# Fitting a nanobody to an acidic acyl carrier protein

This site poses a mixed chemical problem. Greasy side chains from short helices and loops lie among aspartates and glutamates, so a binder has to cover nonpolar surface without stranding the charges beside it. The target is the acyl carrier protein from Henriciella sp. All structures and binding changes here are computed from predicted interfaces, not measured.

Target sequence: MIGNQENTAEQDSSTVTSLEIGVQIKQFVLERFPAFVGTSLDATTPLLEDGEIDSLGAIELVNFLEESFDIEMEDKDFVPENLETISALSELVISKLDK

Starting nanobody: QVQLVESGGGLVQAGGSLRLSCAASGRTTSFLIQGWFRQAPGKEREFVAAIFGNAGWTYYADSVKGRFTISRDNAKNTVYLQMNSLKPEDTAVYYCAAAGRGRRHGRRRFEQYWGQGTQVTVSS

A model of the two together, with the target as the first chain:
């Protein structure tokens, strides 16, 4: 019997990890920012547009990422395209995990 | 420790302008986000404007877009809020806020800092 968790880590770990990271980020976003509950929040939904997540919320999101994934972001990482969507945040997290 | 000090508040007639300043002092670190919040009597504190990152990307609440402009002078560690076309509903205490790495060396958590606020009153 194939142990799926063990086998998936061999070849598609980065893809599976990106998806799992996105799920965790989505859960945090829904928990902290209830305005998204009941919306069509997906990996490409703009998070910062129109003040849905304000400057304080962005800081909480960054702290969540660093703590949950044991990563440290650099000043150069803080650009809108890295923080605008769940998919961008997942890619950013993955880039920090390779170090 | 980081201290934020607001200035520039006051009484102004509707249609007028004010410029708020927020000077940062204390233990040096670059701020990821600097911005303004406001609180009117009996209402919840609300976001007004923020400037983010080294390139200075700006964000505004819908209620102030086109009327307010946030800017930053990194050499002076000061953030400004230019408020034009003021309305009575802009009356509030305006708070400067910032977030950056905390005072604990080696601990990388971002922490929030707040000023004590400056009163803006817009008369009709």
């Amino acid at each position: 019997m194939i142990g799926n968790q063990e086998n998936t880590a061999e070849q598609d770990s980065s893809t599976v990890t990106s998806l799992e990271i996105g799920v965790q980020i989505k859960q945090f976003v829904l928990e902290r920012f209830p305005a998204f509950v009941g919306t069509s929040l997906d990996a490409t939904t703009p998070l910062l547009e129109d003040g849905e997540i304000d400057s304080l919320g962005a800081i909480e999101l960054v702290n969540f990422l660093e703590e949950s994934f044991d990563i440290e972001m650099e000043d150069k990482d803080f650009v809108p395209e890295n923080l605008e969507t769940i998919s961008a945040l997942s890619e950013l997290v993955i880039s920090k995990l390779d170090k | 420790q980081v201290q934020l000090v607001e200035s520039g508040g006051g009484l102004v007639q509707a249609g007028g302008s004010l410029r708020l300043s927020c000077a940062a002092s204390g233990r040096t670190t670059s701020f990821l986000i600097q911005g303004w919040f406001r609180q009117a009597p009996g209402k919840e504190r609300e976001f007004v404007a923020a400037i983010f990152g080294n390139a200075g990307w700006t964000y505004y609440a819908d209620s102030v877009k086109g009327r307010f402009t946030i800017s930053r002078d990194n050499a002076k560690n000061t953030v400004y809020l230019q408020m034009n076309s003021l309305k009575p509903e802009d009356t509030a205490v305006y708070y400067c806020a910032a977030a950056g790495r905390g005072r604990r060396h080696g601990r990388r958590r971002f922490e929030q800092y707040w000023g004590q606020g400056t009163q803006v009153t817009v008369s009709s």

Numbering runs sequentially along each chain, with no antibody scheme. Every substitution is in the nanobody, and each variant is built on and compared with the current lead, initially the starting design.

## Variant 1

Ala55 to Glu and Trp57 to Phe, both in CDR2, are predicted to stabilize the complex. The tryptophan rests on target Pro80, while the smaller phenyl ring reaches target Val79 too. Position 55 makes no steady contact either way, so better ring fit is a plausible but untested explanation. This becomes the current lead.

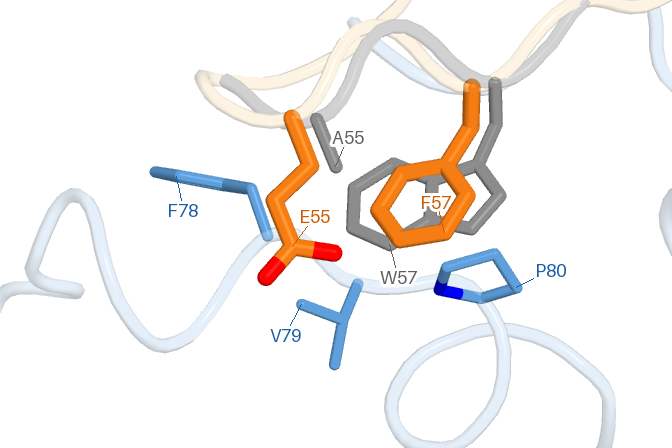
Trp57 to Phe and Ala55 to Glu near target Phe78, Val79 and Pro80, with old side chains gray, new ones orange and target residues blue. Each close-up shows one of several predicted models, with close polar atoms joined by dashes; the description keeps to bonds found in a majority of the models.

## Variant 2

Arg107 to Lys and Phe110 to Asn, in CDR3, are expected to hurt badly. No reliable binding arrangement emerges. Arg107 has no steady partner in the lead, whereas Phe110 covers target Ile59, Val62 and Phe78. A small polar amide probably cannot replace that ring.

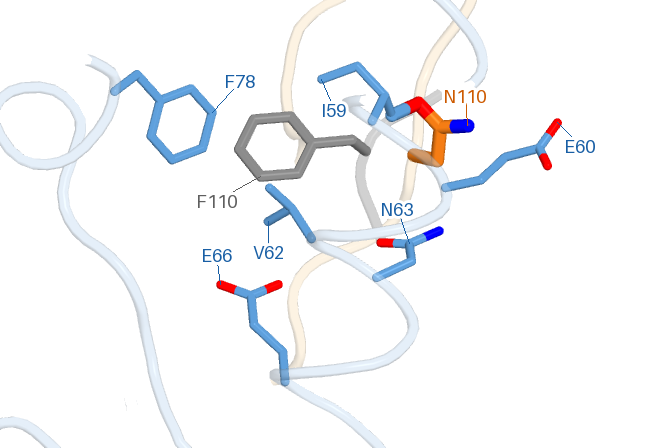
Phe110 to Asn beside target Ile59, Val62 and Phe78.

## Variant 3

For Gln34 to Thr, Asn54 to Val and Phe110 to Tyr, the predicted effect is positive. Tyrosine preserves the ring's nonpolar contacts and the backbone hydrogen bond to target Asn63. In CDR2, Val54 settles against target Asp75, which asparagine only grazes, while position 34 in CDR1 has no steady contact. The credit cannot be divided, and all three carry forward.

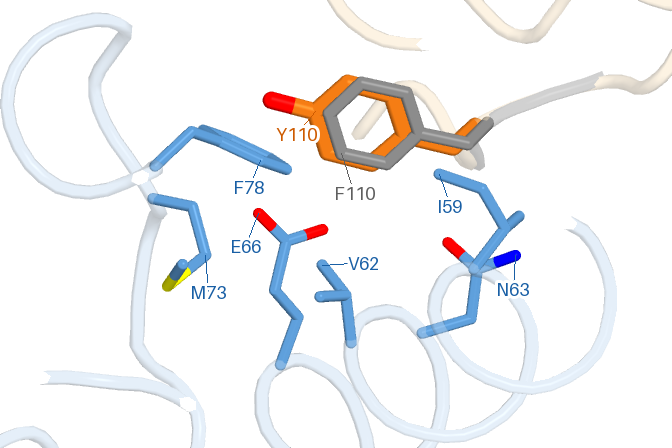
Phe110 to Tyr among target Ile59, Val62, Asn63 and Phe78.

## Variant 4

Ser30 to Asn, Leu32 to Phe and Arg108 to Lys are computed to be roughly neutral. In CDR1, Phe32 trades target Asp75 for Ile59 and Val62 while keeping Phe78. However, binder Tyr110 loses target Ile59 and binder Ile33 loses target Phe78, suggesting that contact is merely redistributed. Positions 30 and 108 remain peripheral, and the lead stands.

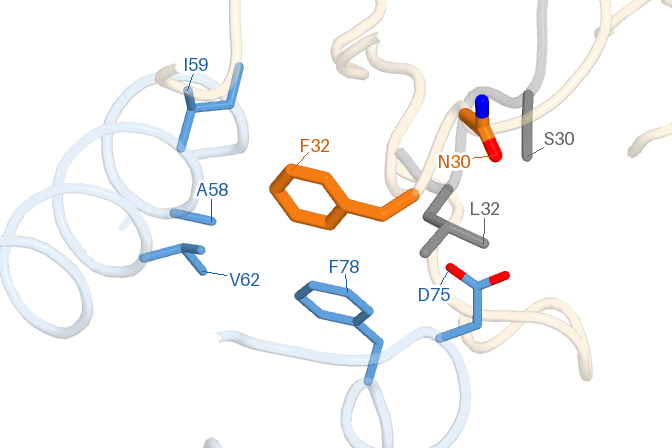
Leu32 to Phe and Ser30 to Asn near target Ile59, Val62, Asp75 and Phe78.

## Variant 5

Leu32 to Tyr, Tyr59 to Trp and Arg107 to Tyr are predicted to destabilize the complex severely. Tyr32 adds a hydrogen bond to target Asp75, but Trp59 in CDR2 leaves target Leu48 for Asp54 and Ser55. Arg107, which in this lead pairs with target Asp70 and hydrogen bonds to the backbone of Glu66 and Ile71, gives way to a ring that just brushes Glu67. These losses may outweigh the new bond.

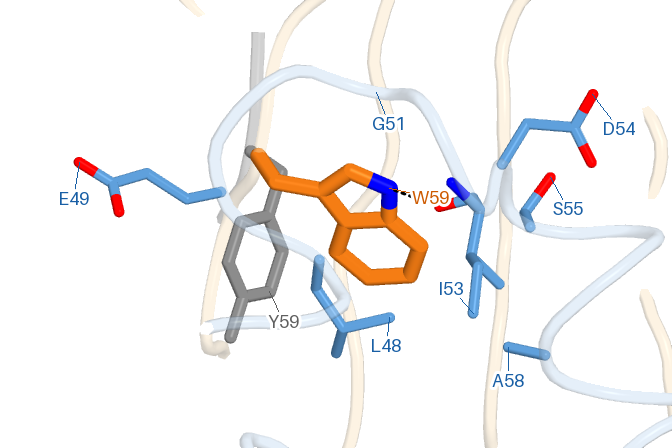
Tyr59 to Trp beside target Leu48, Asp54 and Ser55.

## Variant 6

Ser30 to Ile, Tyr59 to Phe and Tyr110 to Arg have a strongly negative predicted effect. Phe59 retains target Leu48, and Ile30 finds no steady partner. Arg110 abandons target Ile59 and Phe78 to bond with Glu66 and the Met73 backbone, displacing binder Arg101 from both. The new charge seems to sacrifice nonpolar coverage for interactions the nanobody already has.

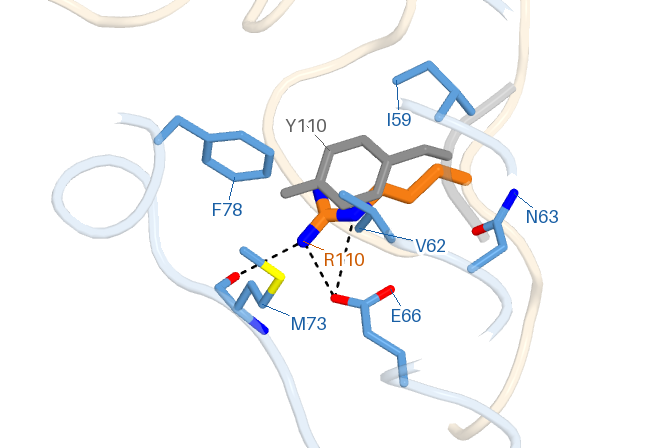
Tyr110 to Arg among target Ile59, Glu66, Met73 and Phe78.

## Variant 7

Val54 to Asp, Arg101 to Thr and Tyr110 to Leu are computed to be highly unfavorable. Threonine loses the CDR3 arginine's bonds to target Glu66 and Met73. Leucine keeps target Val62 and Phe78 but misses Ile59. The binder's new aspartate loses contact with target Asp75, possibly through charge repulsion.

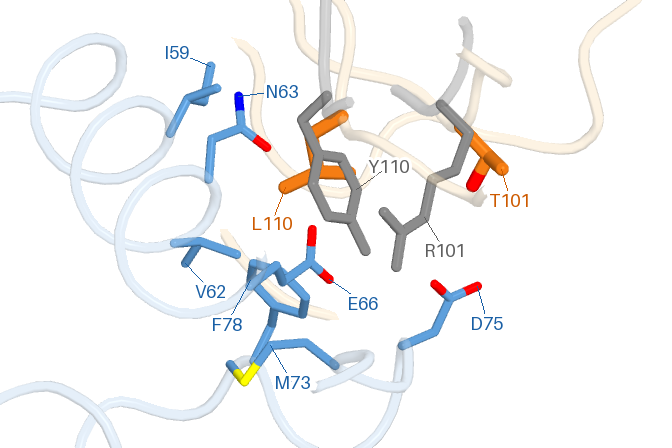
Tyr110 to Leu and Arg101 to Thr near target Ile59, Val62, Glu66 and Phe78.

## Variant 8

Arg101 to Leu with Tyr110 to Asn is expected to hurt greatly. The nanobody cannot be placed with confidence. The likely cause is that the charge facing target Glu66 and the ring covering the neighboring nonpolar patch disappear together.

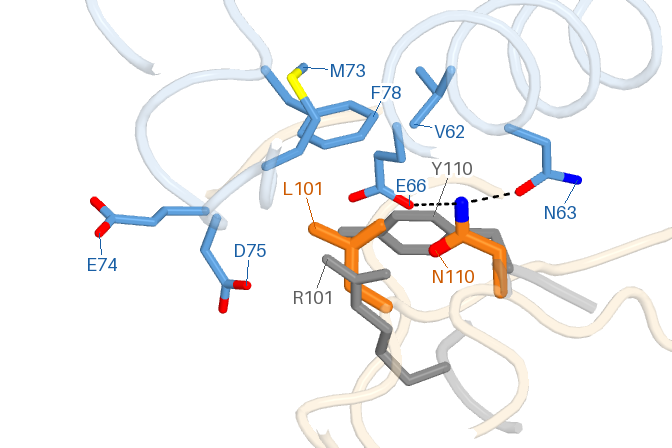
Tyr110 to Asn and Arg101 to Leu near target Val62, Glu66, Met73 and Phe78.

## Variant 9

Val54 to Met, Ala97 to Arg and Tyr110 to Thr are predicted to destabilize the complex sharply. Thr110 hydrogen bonds to target Glu66 but gives up the ring's contacts, probably a poor exchange. Met54 still meets target Asp75. At the base of CDR3, Arg97 presses on target Leu56, which alanine only skims, and may crowd out binder Gln112 and Trp114, since both lose that leucine.

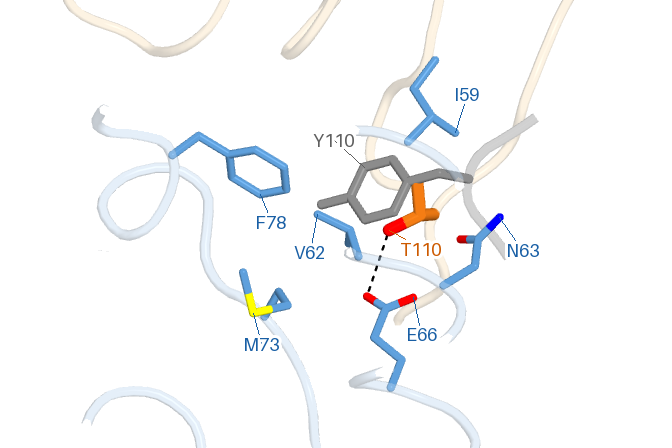
Tyr110 to Thr beside target Ile59, Val62, Glu66 and Phe78.

## Variant 10

With Ile33 to Arg, Gly53 to Leu and Arg109 to Asn, the predicted effect is large and negative. No trustworthy docking results, so the reasons are conjecture. Arginine puts charge where Ile33 meets target Ser55, Ile59 and Phe78, leucine adds bulk near target Phe78, and asparagine cannot keep the salt bridge from Arg109 to target Glu67.

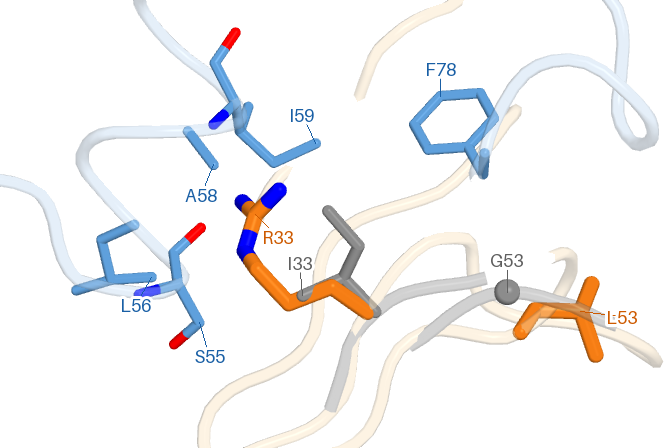
Ile33 to Arg and Gly53 to Leu, overlaid on the earlier design's pose, near target Ser55, Ile59 and Phe78.

## Variant 11

Gly53 to Thr, Arg101 to Pro and Tyr110 to Phe are computed to be very unfavorable. Phe110 still covers the nonpolar patch, as in earlier leads, so suspicion falls elsewhere. Proline loses the arginine's bonds to target Glu66 and Met73 and may distort CDR3, while Thr53 loses glycine's faint contact with target Phe78.

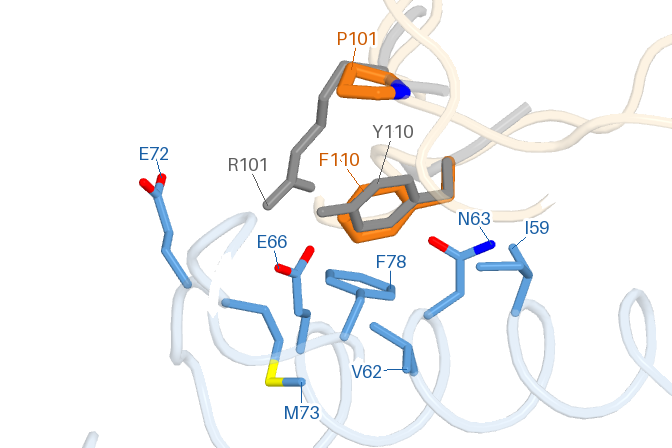
Tyr110 to Phe and Arg101 to Pro near target Ile59, Glu66, Met73 and Phe78.

## Variant 12

Phe57 to Pro and Tyr110 to Thr are expected to hurt substantially. The modelled placement becomes uncertain. One lost ring lies over target Val79 and Pro80, the other over Ile59, Val62 and Phe78, and these small replacements probably cannot cover either patch.

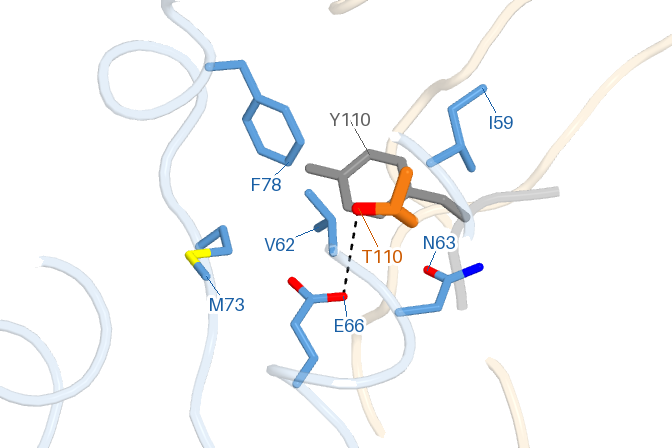
Tyr110 to Thr near target Ile59, Val62 and Phe78.

## Variant 13

Leu32 to Val, Gly100 to Arg and Gln112 to Ile are computed to be favorable. In CDR3, Ile112 keeps glutamine's contact with target Leu56 and adds Ile59, a sensible nonpolar match. Val32 keeps target Phe78 but releases Asp75, and binder Tyr110 now reaches target Met73. Arg100 has no steady partner, though its charge may suit the acidic target. No substitution is isolated, and the three together form the new lead.

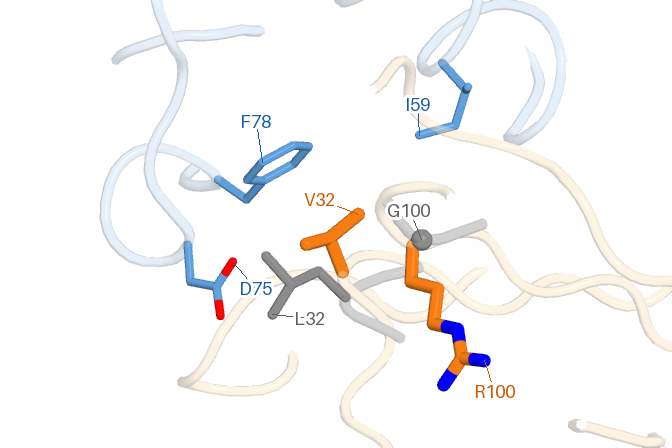
Leu32 to Val and Gly100 to Arg near target Ile59, Asp75 and Phe78.

## Variant 14

Ser30 to Ala, Tyr59 to Gln and Arg109 to Tyr have a negative predicted effect. In this lead, Tyr59 lies against target Leu48, Gly51 and Asp54 and hydrogen bonds to the nearby backbone. Glutamine offers backbone bonds without that packing. Tyr109 drops the salt bridge to target Glu67, and either loss could matter. Position 30 remains out of steady contact.

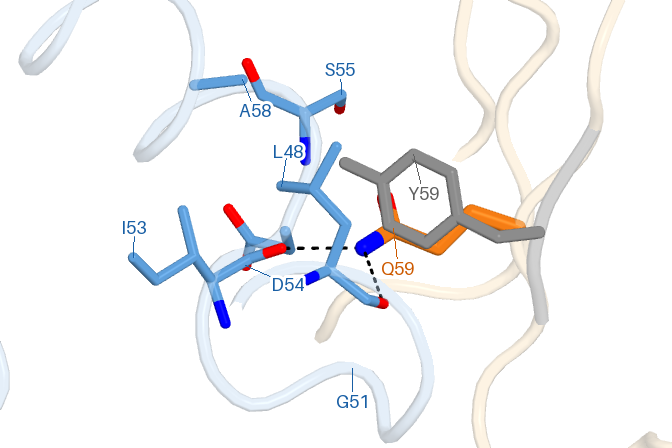
Tyr59 to Gln beside target Leu48, Gly51, Ile53 and Asp54.

## Variant 15

Ile33 to Ala, Thr34 to His and Arg109 to Tyr are predicted to destabilize the complex greatly. Ala33 keeps target Ile59 but loses Ser55, which His34 only brushes. Tyr109 holds neither target Asn63 nor Glu67. Because Tyr109 also appears in the milder variant 14, the CDR1 changes may add to the penalty.

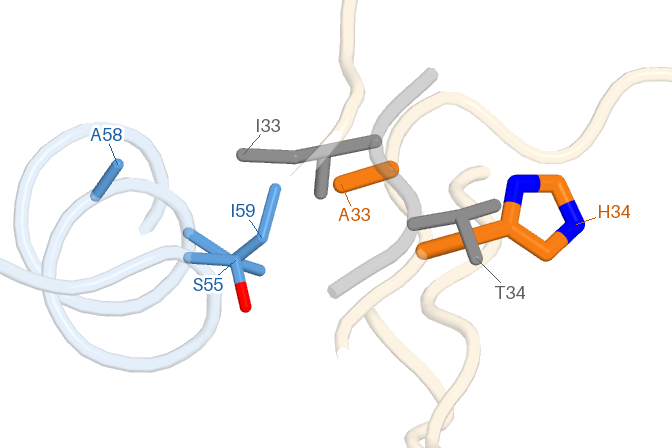
Ile33 to Ala and Thr34 to His near target Ser55, Ala58 and Ile59.

## Variant 16

Tyr110 to Gln and Ile112 to Leu are expected to hurt severely. No dependable complex is predicted. Leucine preserves the nonpolar character facing target Leu56 and Ile59, so the likelier cause is glutamine replacing the ring over target Ile59, Val62, Met73 and Phe78.

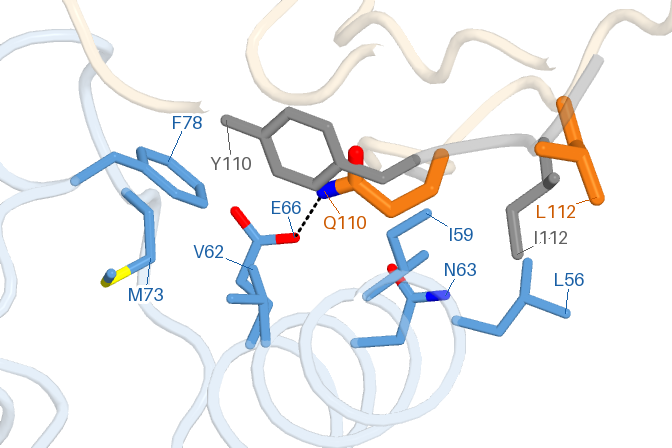
Tyr110 to Gln and Ile112 to Leu near target Leu56, Ile59, Val62 and Phe78.

## Variant 17

Gly35 to Arg, Gly53 to Asn and Arg107 to Lys are computed to be unfavorable. Lys107 keeps the salt bridge to target Asp70, while Asn53 makes no steady contact. In CDR1, Arg35 gains a salt bridge to target Glu49 and lies across Asp54, Ser55 and Leu56. Binder framework residues Phe37 and Phe47 both lose target Asp54, so the added bulk may cost more than it brings.

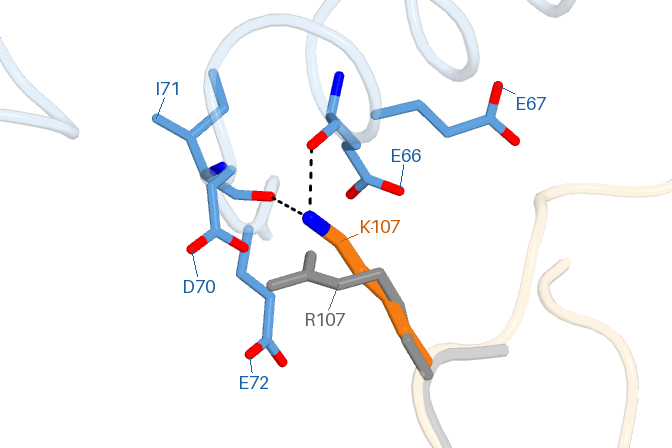
Arg107 to Lys beside target Glu66, Asp70 and Ile71.

## Variant 18

For Phe57 to Tyr, Arg101 to Met and Arg108 to Lys, the predicted effect is negative. Tyr57 retains target Val79 and Pro80, and Lys108 gains a salt bridge to target Glu72. Methionine, however, cannot make the arginine's bonds to target Glu66 and Met73, and binder Arg107 loses target Asp70. The new pairing apparently does not compensate.

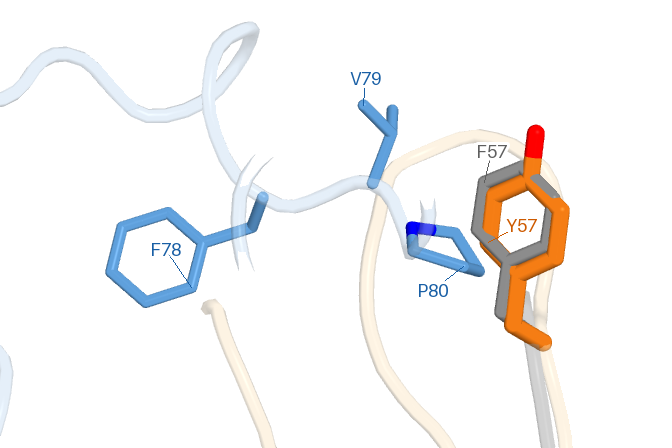
Phe57 to Tyr beside target Phe78, Val79 and Pro80.

## Variant 19

Phe52 to Leu, Phe57 to Ile and Ala99 to Asp are predicted to destabilize the complex strongly. In CDR2, Phe52 spans target Phe78, Val79, Pro80 and Leu83, whereas leucine only grazes Ala58 and Phe78. Ile57 keeps target Val79 and Pro80. Asp99 sets a charge against nonpolar target Ile59, which probably compounds the lost coverage.

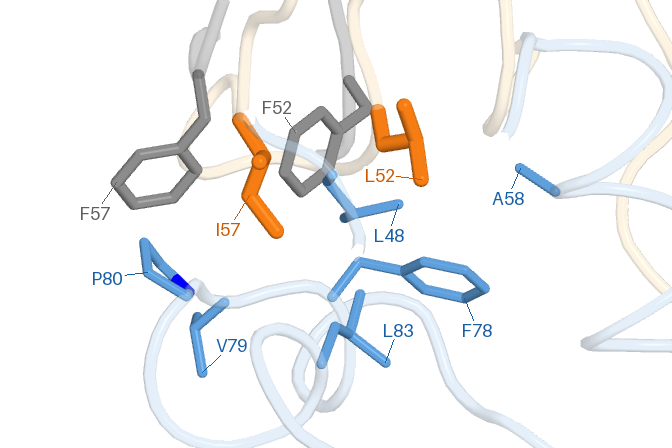
Phe52 to Leu and Phe57 to Ile near target Phe78, Val79, Pro80 and Leu83.

## What this target wants

The best design is variant 13, which includes the substitutions from variants 1 and 3. It has a confidently modelled interface and is predicted to stabilize the complex far more than the starting nanobody does.

Final nanobody: QVQLVESGGGLVQAGGSLRLSCAASGRTTSFVITGWFRQAPGKEREFVAAIFGVEGFTYYADSVKGRFTISRDNAKNTVYLQMNSLKPEDTAVYYCAAARRGRRHGRRRYEIYWGQGTQVTVSS

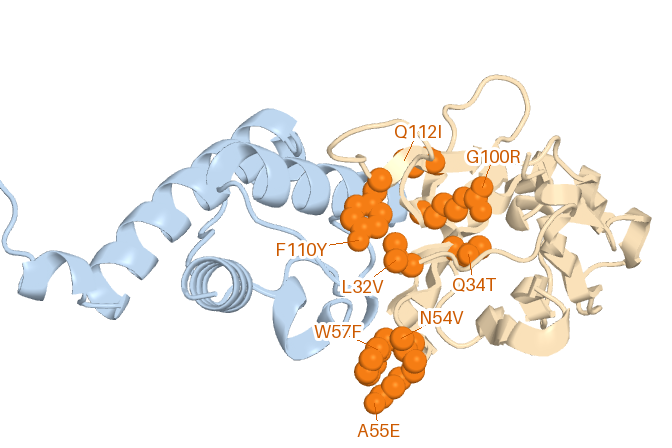
The final complex, with the target pale blue, the binder pale orange and side chains that differ from the start as orange spheres.

The predictions favor a nonpolar center, with tyrosine or phenylalanine at binder position 110 over target Ile59, Val62 and Phe78. Every nonaromatic replacement there is computed to be very unfavorable, though none is tested alone. They also favor binder Phe52 and Phe57 around target Val79 and Pro80, and binder Tyr59 against the loop beginning at target Leu48. Compact nonpolar side chains at binder positions 32, 33, 99 and 112 complete the cover over target Leu56, Ile59 and Phe78, supported by framework Phe37 and Trp114.

At the rim, the predictions favor positive charge, with binder Arg101, Arg107 and Arg109 facing target Glu66, Asp70 and Glu67, respectively. They disfavor removing these charges, putting charge into the nonpolar center, and enlarging binder Gly35, Gly53 or Ala97, although all of this is inferred from combined substitutions. A new salt bridge or hydrogen bond is not expected to help when it displaces good packing.